Notes on a heavy/light Fv binder to a WXG100 family type VII secretion target

The target is a WXG100 family type VII secretion target from Eubacteriales.

Target sequence: MAQTVKIDTARLERDCSQFESGIRELEKCLQEMKESVEELHQSWEGPSHDTFVSNFNQSFEQMVQAGQSLTVYLESLRQSQRDYTGCEEQVRNLIQKL

Starting design, with each chain numbered sequentially from 1: VH: EVKLEESGGGLVQPGGSMKLSCVASGFTFEYLYMNWVRQSPEKGLDWVAEISPESSGGVTHYAESVKGRFTISRDDSKNSVYLQMNNLRPEDTGIYYCTPIESYEDYWGQGTLVTVSA VL: DVVMTQTPLSLPVSLGDQASISCRSSQSLQNDFGFQRVHWFLQKPGQSPKLLIYKGQFRASGVPERFSGSGSGTDFTLKISRVEAEDLGVYFCSQAFKDTTTFGGGTKLEIK

Predicted structure:
Amino acid sequence: MAQTVKIDTARLERDCSQFESGIRELEKCLQEMKESVEELHQSWEGPSHDTFVSNFNQSFEQMVQAGQSLTVYLESLRQSQRDYTGCEEQVRNLIQKL
Amino acid sequence: EVKLEESGGGLVQPGGSMKLSCVASGFTFEYLYMNWVRQSPEKGLDWVAEISPESSGGVTHYAESVKGRFTISRDDSKNSVYLQMNNLRPEDTGIYYCTPIESYEDYWGQGTLVTVSA
Amino acid sequence: DVVMTQTPLSLPVSLGDQASISCRSSQSLQNDFGFQRVHWFLQKPGQSPKLLIYKGQFRASGVPERFSGSGSGTDFTLKISRVEAEDLGVYFCSQAFKDTTTFGGGTKLEIK
């Protein structure tokens, strides 16, 4: 019995949902980190504090950009899923015509 | 078949309690943030509560109007979300939907009617 | 609490027209991540709401390209480039700025 090669669209939907949940959790974590650093700023002074805050802000900006890129990537995957579903239906219709 | 199905609504007197259920079929919502949203002619769409996935800690948030009276919960092994409603008021009357709200795949059930009247 | 104010309350159109619906928040929804959690829904009589646009600009599954969302800060817009009969109904916006969600009061898109 020959096996048909098939992309599991239900699995892709689940993986996209998991990925989106991960992005949302990353954003929440970054927000909490920013708030914690702001609290430290209120109670910490001196040159070491200034260096820490500068390094944090640079790292924070990079992580925000990464989160935005992940969101764009996710939307690209969703467009590919939409295109694949349309293509799979077209192929199925052709097979039924013999 | 893909669907969300709310149940448990009905008529209840002010001060009473009721528990709503929502069950997903044909898809997995274990990674979705799930919500209860209610609708009435007087208030339109009115968000009630949200719960994060169990894998994200099951963190809950409530509209101020229901805080302390309503409890959202979920059981991802049963693809289910619940809303325990206590000390009900006439203004809680409406059609209650469960939904992820902002999911790429649009999931809303048909809703379950809750009527709070003397 | 963030209040979402929709305008207009009613929008009469002819089929084929462009339509534009506005939603204004009572405070800025700007966040560090750039994608504000503003969503748009269509509800037809007797039906549940249907998601059209999420995170301000992304179309939900099955939503035609004639629907687009834009805006930032306090001002958000849903545009329909060519209104079709199936687009008639009540449109709602929502926001989810800080773990709470609020909805606008709705805009009825109807035939002139």
């Amino acid at each position: 019995m020959a096996q048909t090669v098939k992309i599991d669209t239900a699995r892709l939907e689940r993986d996209c949902s998991q990925f989106e949940s991960g992005i949302r959790e990353l954003e929440k974590c970054l927000q909490e980190m920013k708030e914690s650093v702001e609290e430290l700023h209120q109670s910490w002074e001196g040159p070491s504090h200034d260096t820490f805050v500068s390094n944090f802000n640079q790292s924070f900006e990079q992580m925000v950009q990464a989160g935005q890129s992940l969101t764009v990537y996710l939307e690209s995957l969703r467009q590919s899923q939409r295109d694949y579903t349309g293509c799979e239906e077209q192929v199925r219709n052709l097979i039924q015509k013999l | 078949e893909v669907k969300l199905e709310e149940s448990g609504g009905g008529l209840v007197q002010p001060g009473g309690s009721m528990k709503l259920s929502c069950v997903a079929s044909g898809f997995t919502f274990e990674y979705l943030y799930m919500n209860w949203v209610r609708q009435s002619p007087e208030k339109g769409l009115d968000w009630v509560a949200e719960i994060s996935p169990e894998s994200s800690g099951g963190v809950t948030h409530y509209a101020e109007s229901v805080k302390g009276r309503f409890t959202i919960s979920r059981d991802d092994s049963k693809n289910s979300v619940y809303l325990q409603m206590n000390n009900l008021r006439p203004e809680d009357t409406g059609i209650y939907y469960c939904t992820p709200i902002e999911s790429y795949e649009d999931y809303w059930g048909q809703g379950t009617l809750v009527t709070v009247s003397a | 609490d963030v209040v979402m104010t929709q305008t207009p309350l009613s929008l009469p159109v002819s089929l084929g027209d462009q339509a534009s619906i506005s939603c204004r928040s009572s405070q800025s929804l700007q966040n560090d991540f750039g994608f504000q959690r503003v969503h748009w829904f269509l509800q037809k009589p007797g039906q549940s709401p249907k998601l059209l646009i999420y995170k301000g600009q992304f179309r939900a599954s099955g939503v035609p390209e004639r629907f687009s969302g834009s805006g930032s800060g306090t001002d958000f817009t849903l545009k329909i480039s060519r209104v079709e009969a199936e687009d008639l109904g009540v449109y709602f916006c929502s926001q989810a700025f800080k773990d709470t969600t609020t909805f606008g009061g709705g805009t009825k898109l109807e035939i002139k």

The structures here are computer models, and every change in binding is likewise a prediction, not a measurement.

The first candidate carries two mutations, heavy Y31F and light F58Y. So here's the deal with the Y31F/F58Y variant: it is predicted to bind the target about the same as the starting design, which is the first parent and stays so. Tyr31 sits in CDR-H1 and lies against Arg14, Ser17 and Gln18 of the target. Phe31 covers the same three residues. The lost hydroxyl made no hydrogen bond in the model, which probably explains why it isn't missed. In CDR-L2, light Phe58 touches target Thr71 and Glu75, while Tyr58 keeps only Glu75. Nearby, light Lys55 adds a salt bridge to Glu75.

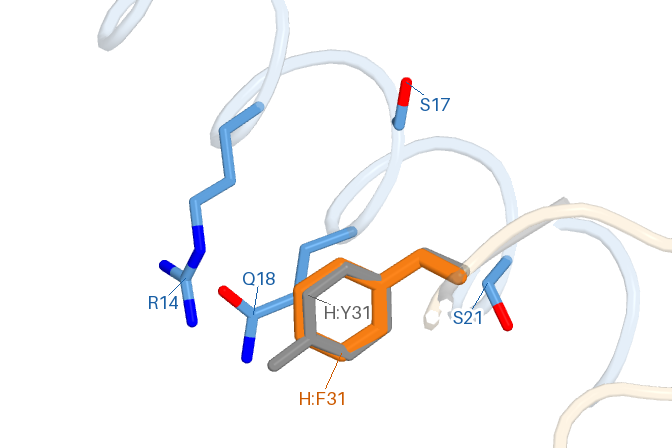
Close-up of heavy Y31F with target residues Arg14, Ser17, Gln18 and Ser21; the old side chain is gray, the new one orange and the target blue. These views use one predicted model apiece and draw its polar contacts as dashes; the text goes by what most predictions agree on, which may be fewer bonds.

Next come heavy L32R and light S61E. Within the binder, the L32R/S61E change does not noticeably alter its predicted affinity for the target, and the parent is kept. Heavy Leu32, in CDR-H1, has only slight contact with target Ser17. Arg32 reaches further, with a salt bridge to target Glu13 and a hydrogen bond to Ser17. However, heavy Tyr107 loses its own hydrogen bond to Glu13, so the gain may be largely an exchange. Light residue 61, in CDR-L2, sits at the edge near target Arg82. Glu61 has the right charge for that arginine but forms no salt bridge in the model.

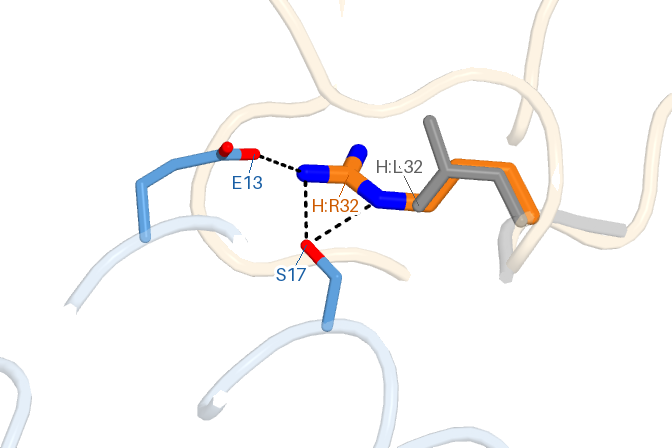
Close-up of heavy L32R with target residues Glu13 and Ser17.

The third candidate combines heavy Y107I and light F33W. Judged against the parent, the Y107I/F33W variant's predicted hold on the target is neither firmer nor looser, so neither mutation is carried forward. Heavy Tyr107, in CDR-H3, hydrogen-bonds to target Glu13, and Ile107 has no steady contact at all. Light Phe33, in CDR-L1, sits among target Glu27, Leu30 and Val64, with its backbone hydrogen-bonded to Gln68. Trp33 keeps the backbone bond and spreads over Ile23, Leu26, Glu27, Leu30 and Gly67. The larger ring finds more greasy surface, but light Lys55 loses its salt bridge to target Glu20, which may offset it.

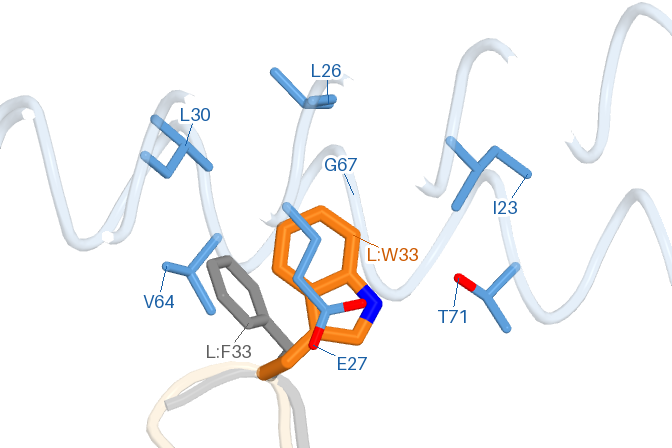
Close-up of light F33W with target residues Ile23, Leu26, Glu27, Leu30, Val64, Gly67 and Thr71.

Heavy Y33I and heavy P53I are tried together. So here's the deal with the Y33I/P53I variant: it is predicted to bind the target worse, and the parent stands. Tyr33, in CDR-H1, lies on target Arg24 and hydrogen-bonds to Glu25. Ile33 still lies on Arg24 but cannot make the side-chain hydrogen bond. A greasy side chain between two charged residues is a plausible cost. Position 53, in CDR-H2, has only slight contact with target Ser21 whether it is Pro or Ile. The two mutations were not separated, so the blame can't be assigned with certainty.

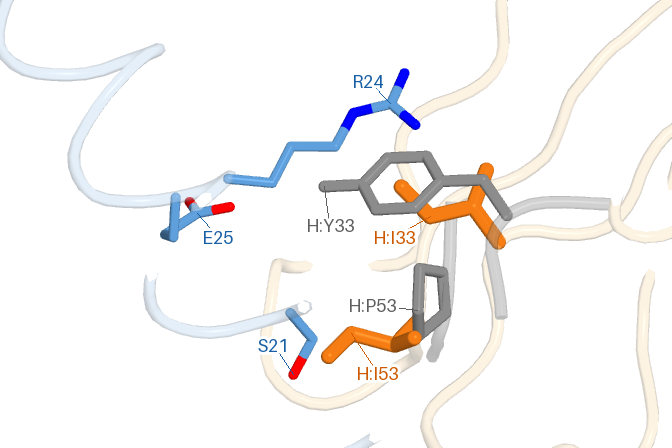
Close-up of heavy Y33I and P53I with target residues Ser21, Arg24 and Glu25.

Heavy Y33D arrives with heavy Y107K. Within the binder, the Y33D/Y107K change decreases its predicted affinity for the target, and the parent is unchanged. Asp33 gains a salt bridge to target Arg24, which looks good on paper, but the hydrogen bond to Glu25 goes. Asp33 also puts a negative charge in the neighborhood of Glu25, a likely drawback. Lys107 loses Tyr107's hydrogen bond to target Glu13 and makes no steady contact in return. On the light chain, Asp32 loses its salt bridge to target Lys34 and its contact with Phe60, so the damage isn't confined to the mutated positions.

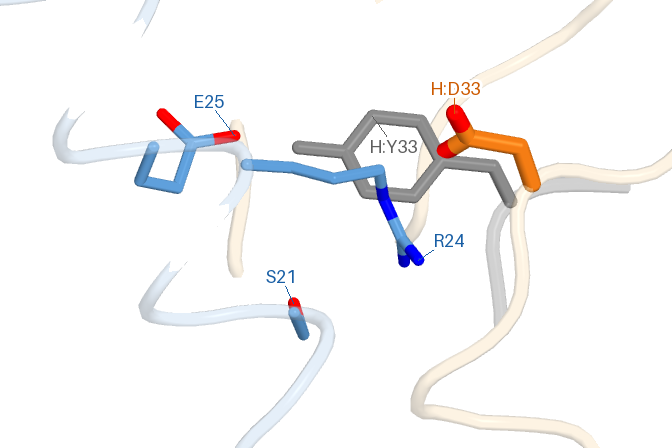
Close-up of heavy Y33D with target residues Ser21, Arg24 and Glu25.

The next pair is heavy P53Y and light S61W. Judged against the parent, the P53Y/S61W variant's predicted hold on the target is looser, and both mutations are dropped. Tyr53 covers target Ser21 more fully than Pro53 did, but its neighbor, heavy Ser56, loses contact with target Glu25. The bulkier ring may simply crowd that small patch. Light Trp61 only grazes target Arg82 and Thr85, little return for such a large side chain. Light Asp32 also loses its contact with target Phe60. Which mutation matters more is unresolved.

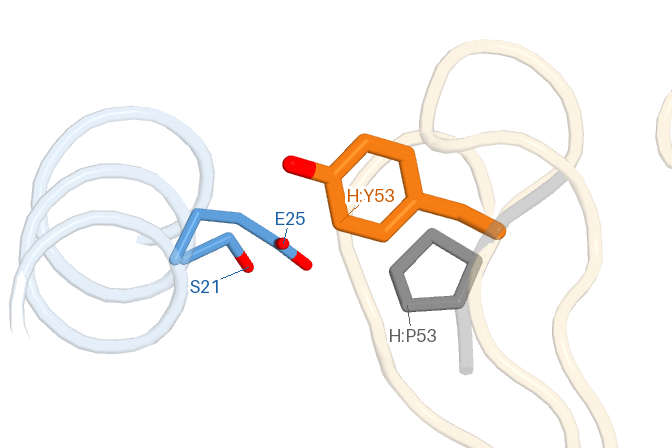
Close-up of heavy P53Y with target residues Ser21 and Glu25.

Heavy T28Q and light F35N follow. So here's the deal with the T28Q/F35N variant: it is predicted to bind the target about the same, and the parent remains. Heavy Thr28, in CDR-H1, has slight contact with target Arg14, and the longer Gln28 lies more fully against it. Light Phe35, in CDR-L1, covers target Gln68 and Thr71, whereas Asn35 has only slight contact with Thr71. The small gain on the heavy chain may balance the loss on the light chain, or Phe35's contacts may be worth little in the model.

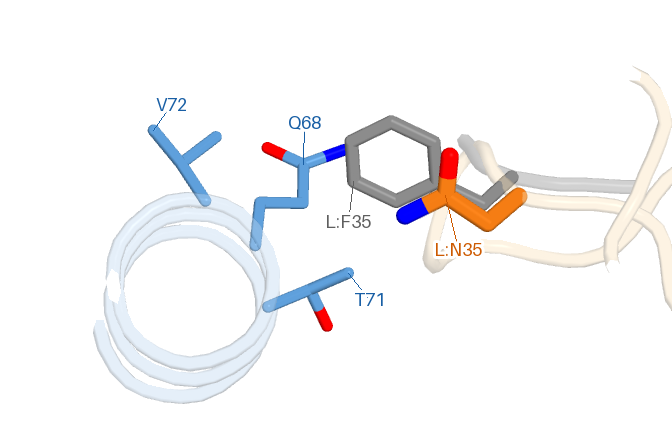
Close-up of light F35N with target residues Gln68, Thr71 and Val72.

Two CDR-L1 mutations come next, light D32L and light F35T. Within the binder, the D32L/F35T change increases its predicted affinity for the target, and this candidate becomes the new parent. Asp32 holds target Lys34 by a salt bridge and touches Phe60. Leu32 gives up the salt bridge and instead covers Glu27, Leu30, Gln31 and Phe60, with its backbone hydrogen-bonded to Glu27. A greasy side chain plausibly suits the surface around Leu30 and Phe60 better than a charged one. Thr35, like Asn35 before it, has only slight contact with target Thr71. The two mutations came together, so the credit stays shared for now.

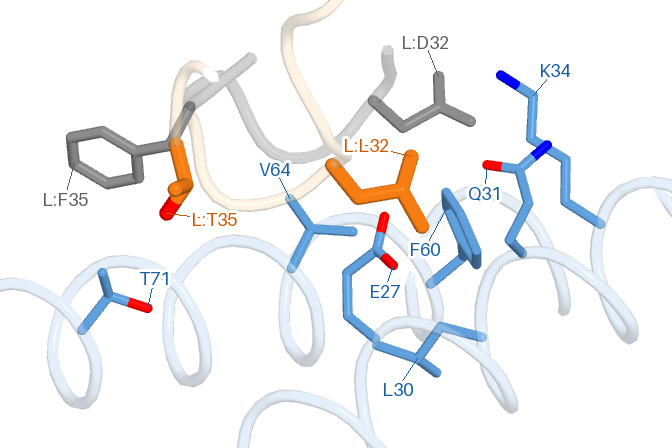
Close-up of light D32L and F35T with target residues Glu27, Leu30, Gln31, Lys34, Phe60, Val64 and Thr71.

On that new parent, the mutations are heavy Y104W and light Y54I. Judged against the parent, the Y104W/Y54I variant's predicted hold on the target is neither firmer nor looser, and the parent is kept. Heavy Tyr104, in CDR-H3, lies on target Arg78, Gln81 and Arg82 and hydrogen-bonds to Gln81. Trp104 covers Glu75, Arg78 and Arg82 and hydrogen-bonds to Glu20 instead. Light Tyr54, a framework residue, hydrogen-bonds to target Glu75 and Arg82, and Ile54 has no steady contact. The tryptophan's broader reach may compensate for what the isoleucine, with no polar group on its side chain, cannot do.

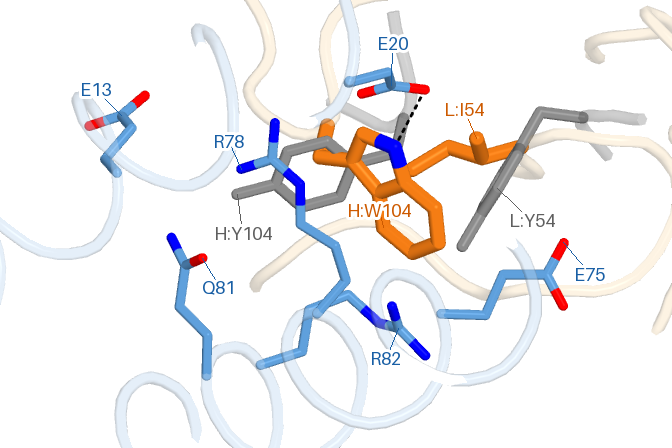
Close-up of heavy Y104W and light Y54I with target residues Glu13, Glu20, Glu75, Arg78, Gln81 and Arg82.

Light L32G and light R59H are tested next. So here's the deal with the L32G/R59H variant: it is predicted to bind the target far worse, and the parent, with Leu32, stays. Gly32 has no side chain to lay over target Glu27 and Leu30, and keeps only slight contact with Gln31, Phe60 and Val64. The backbone hydrogen bond to Glu27 disappears too. Light residue 59, in CDR-L2, has only slight contact with target Arg82 as either Arg or His. The loss of Leu32's greasy surface is therefore the likelier cause, though the pair was not split.

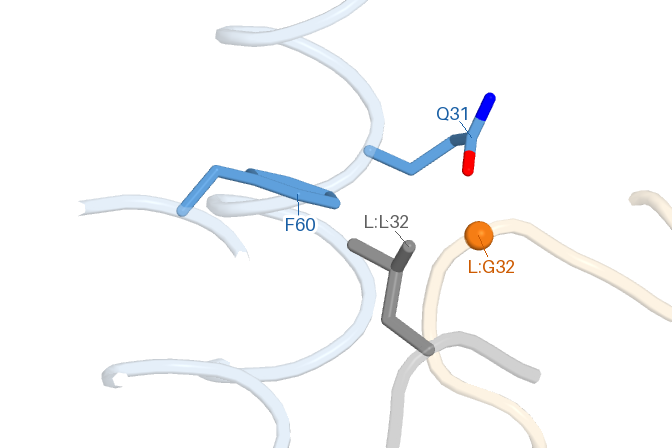
The old binder laid onto the new pose at light L32G, with target residues Gln31 and Phe60.

Heavy Y33K returns to CDR-H1, paired with light R37E in CDR-L1. Within the binder, the Y33K/R37E change does not noticeably alter its predicted affinity for the target, so the parent continues. Heavy Tyr33 now touches target Ser21 and Arg24 and hydrogen-bonds to Glu25, and Lys33 loses all of that. Light Arg37 sits near target Arg24, two like charges together. Glu37 turns this into a salt bridge, although it also comes near target Glu27. The new salt bridge may cover the loss at position 33, particularly as heavy Glu50 gives up its own salt bridge to Arg24.

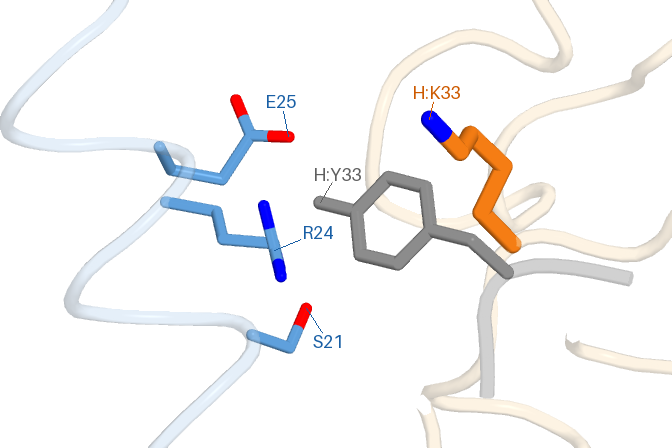
Close-up of heavy Y33K with target residues Ser21, Arg24 and Glu25.

The next candidate has heavy E105Q and light N31D. Judged against the parent, the E105Q/N31D variant's predicted hold on the target is firmer, and it takes over as the parent. Heavy Glu105, in CDR-H3, has no steady contact in the previous parent. Gln105 rests against target Glu13, and losing a negative charge near that glutamate is a reasonable explanation for some of the gain. Light Asp31, in CDR-L1, still touches target Glu27 as Asn31 did, but now sets like charges close together. The contacts don't show why that would help, so Asp31 may only be tolerated. Heavy Ser56 also gains a hydrogen bond to target Ser21.

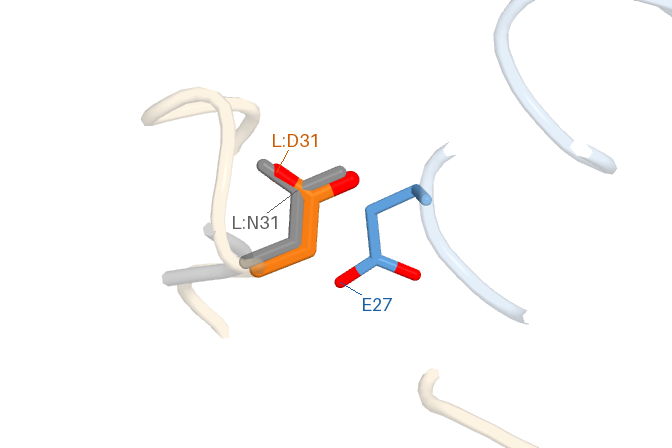
Close-up of light N31D with target residue Glu27.

Heavy Y107K is tried again, now with light F58K. So here's the deal with the Y107K/F58K variant: it is predicted to bind the target about the same, and the parent is retained. Heavy residue 107 has only slight contact with target Glu13 as either Tyr or Lys. Light Lys58 still lies on target Glu75, where its positive charge is a natural match. In exchange, light Tyr54 loses its hydrogen bonds to Glu75 and Arg82, which may cancel any benefit.

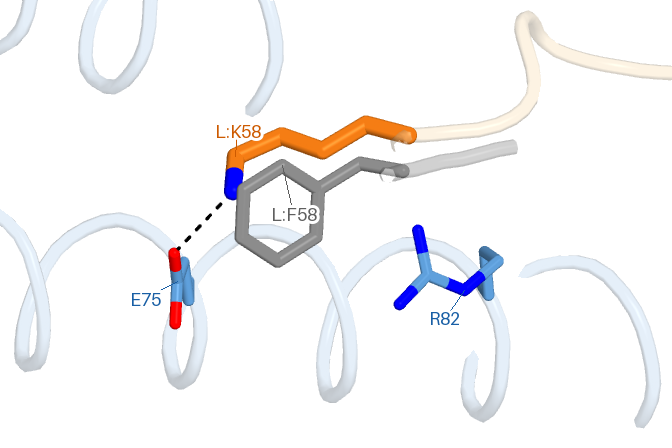
Close-up of light F58K with target residues Glu75 and Arg82.

Light R37M and light K98R follow. Within the binder, the R37M/K98R change does not noticeably alter its predicted affinity for the target, and the parent stays. Met37 removes the like-charge approach to target Arg24 but makes no steady contact of its own. Lys98, in CDR-L3, has slight contact with target Glu35. Arg98 forms a salt bridge to Glu27 and a hydrogen bond to Gln31. Those look like useful additions, and the contacts don't explain why they bring no predicted gain.

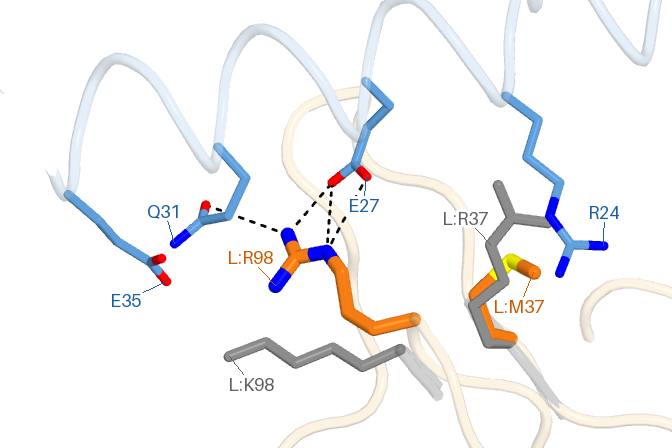
Close-up of light K98R and R37M with target residues Arg24, Glu27, Gln31 and Glu35.

The last candidate pairs heavy Y31W with heavy Y33Q. Judged against the parent, the Y31W/Y33Q variant's predicted hold on the target is neither firmer nor looser, so the parent is not replaced. Trp31 gives up target Arg14 but keeps Ser17 and Gln18 and adds Ser21. Gln33 has only slight contact with Arg24 and loses the hydrogen bond to Glu25, which heavy Ser56 now makes instead. That substitution by a neighbor may be why the total holds steady.

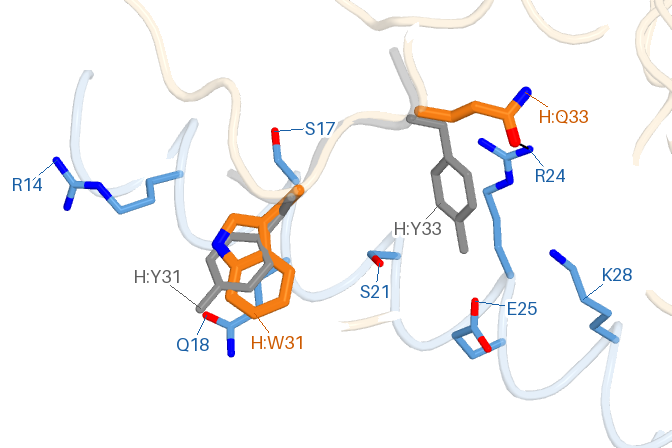
Close-up of heavy Y31W and Y33Q with target residues Arg14, Ser17, Gln18, Ser21, Arg24, Glu25 and Lys28.

The overall best is therefore the E105Q/N31D candidate, which also carries D32L and F35T. It is predicted to bind far better than the starting design.

Final design: VH: EVKLEESGGGLVQPGGSMKLSCVASGFTFEYLYMNWVRQSPEKGLDWVAEISPESSGGVTHYAESVKGRFTISRDDSKNSVYLQMNNLRPEDTGIYYCTPIESYQDYWGQGTLVTVSA VL: DVVMTQTPLSLPVSLGDQASISCRSSQSLQDLFGTQRVHWFLQKPGQSPKLLIYKGQFRASGVPERFSGSGSGTDFTLKISRVEAEDLGVYFCSQAFKDTTTFGGGTKLEIK

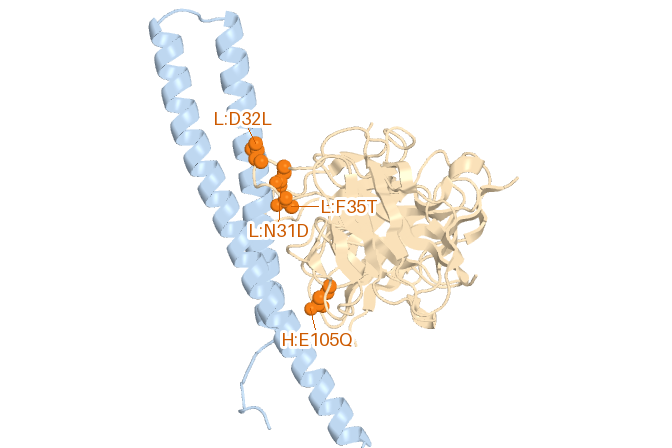
The whole final complex, with the target pale blue, the binder pale orange and the side chains that differ from the start as orange spheres.

What this target wants, as far as the predictions go, is a greasy center with polar and charged partners around it. Light position 32 has the strongest case: Leu is favored over Asp and, by a wide margin, over Gly, though each comparison included a second mutation. Light position 33 wants a large aromatic, and Phe and Trp fare alike over target Ile23, Leu26 and Leu30. Light position 35 can be small, since losing Phe35's contacts carries no visible penalty.

On the heavy chain, an aromatic at 31 suits the Arg14, Ser17 and Gln18 patch, and Tyr, Phe and Trp all serve. Position 104 takes Tyr or Trp against Arg78 and Arg82. Position 33 is less clear: Ile and Asp appear in weaker candidates, while Lys and Gln appear in neutral ones, so a polar side chain without negative charge looks safest beside Glu25. At 105, Gln is preferred to Glu near Glu13, again with a partner mutation. Position 107 seems forgiving.

The predictions advise against trimming light 32, replacing heavy Pro53 with Ile or Tyr, or putting a bulky Trp at light 61, with the last two less certain because their effects were never isolated. They also suggest that a new salt bridge is no guarantee of a gain, especially when neighboring contacts are lost to make it.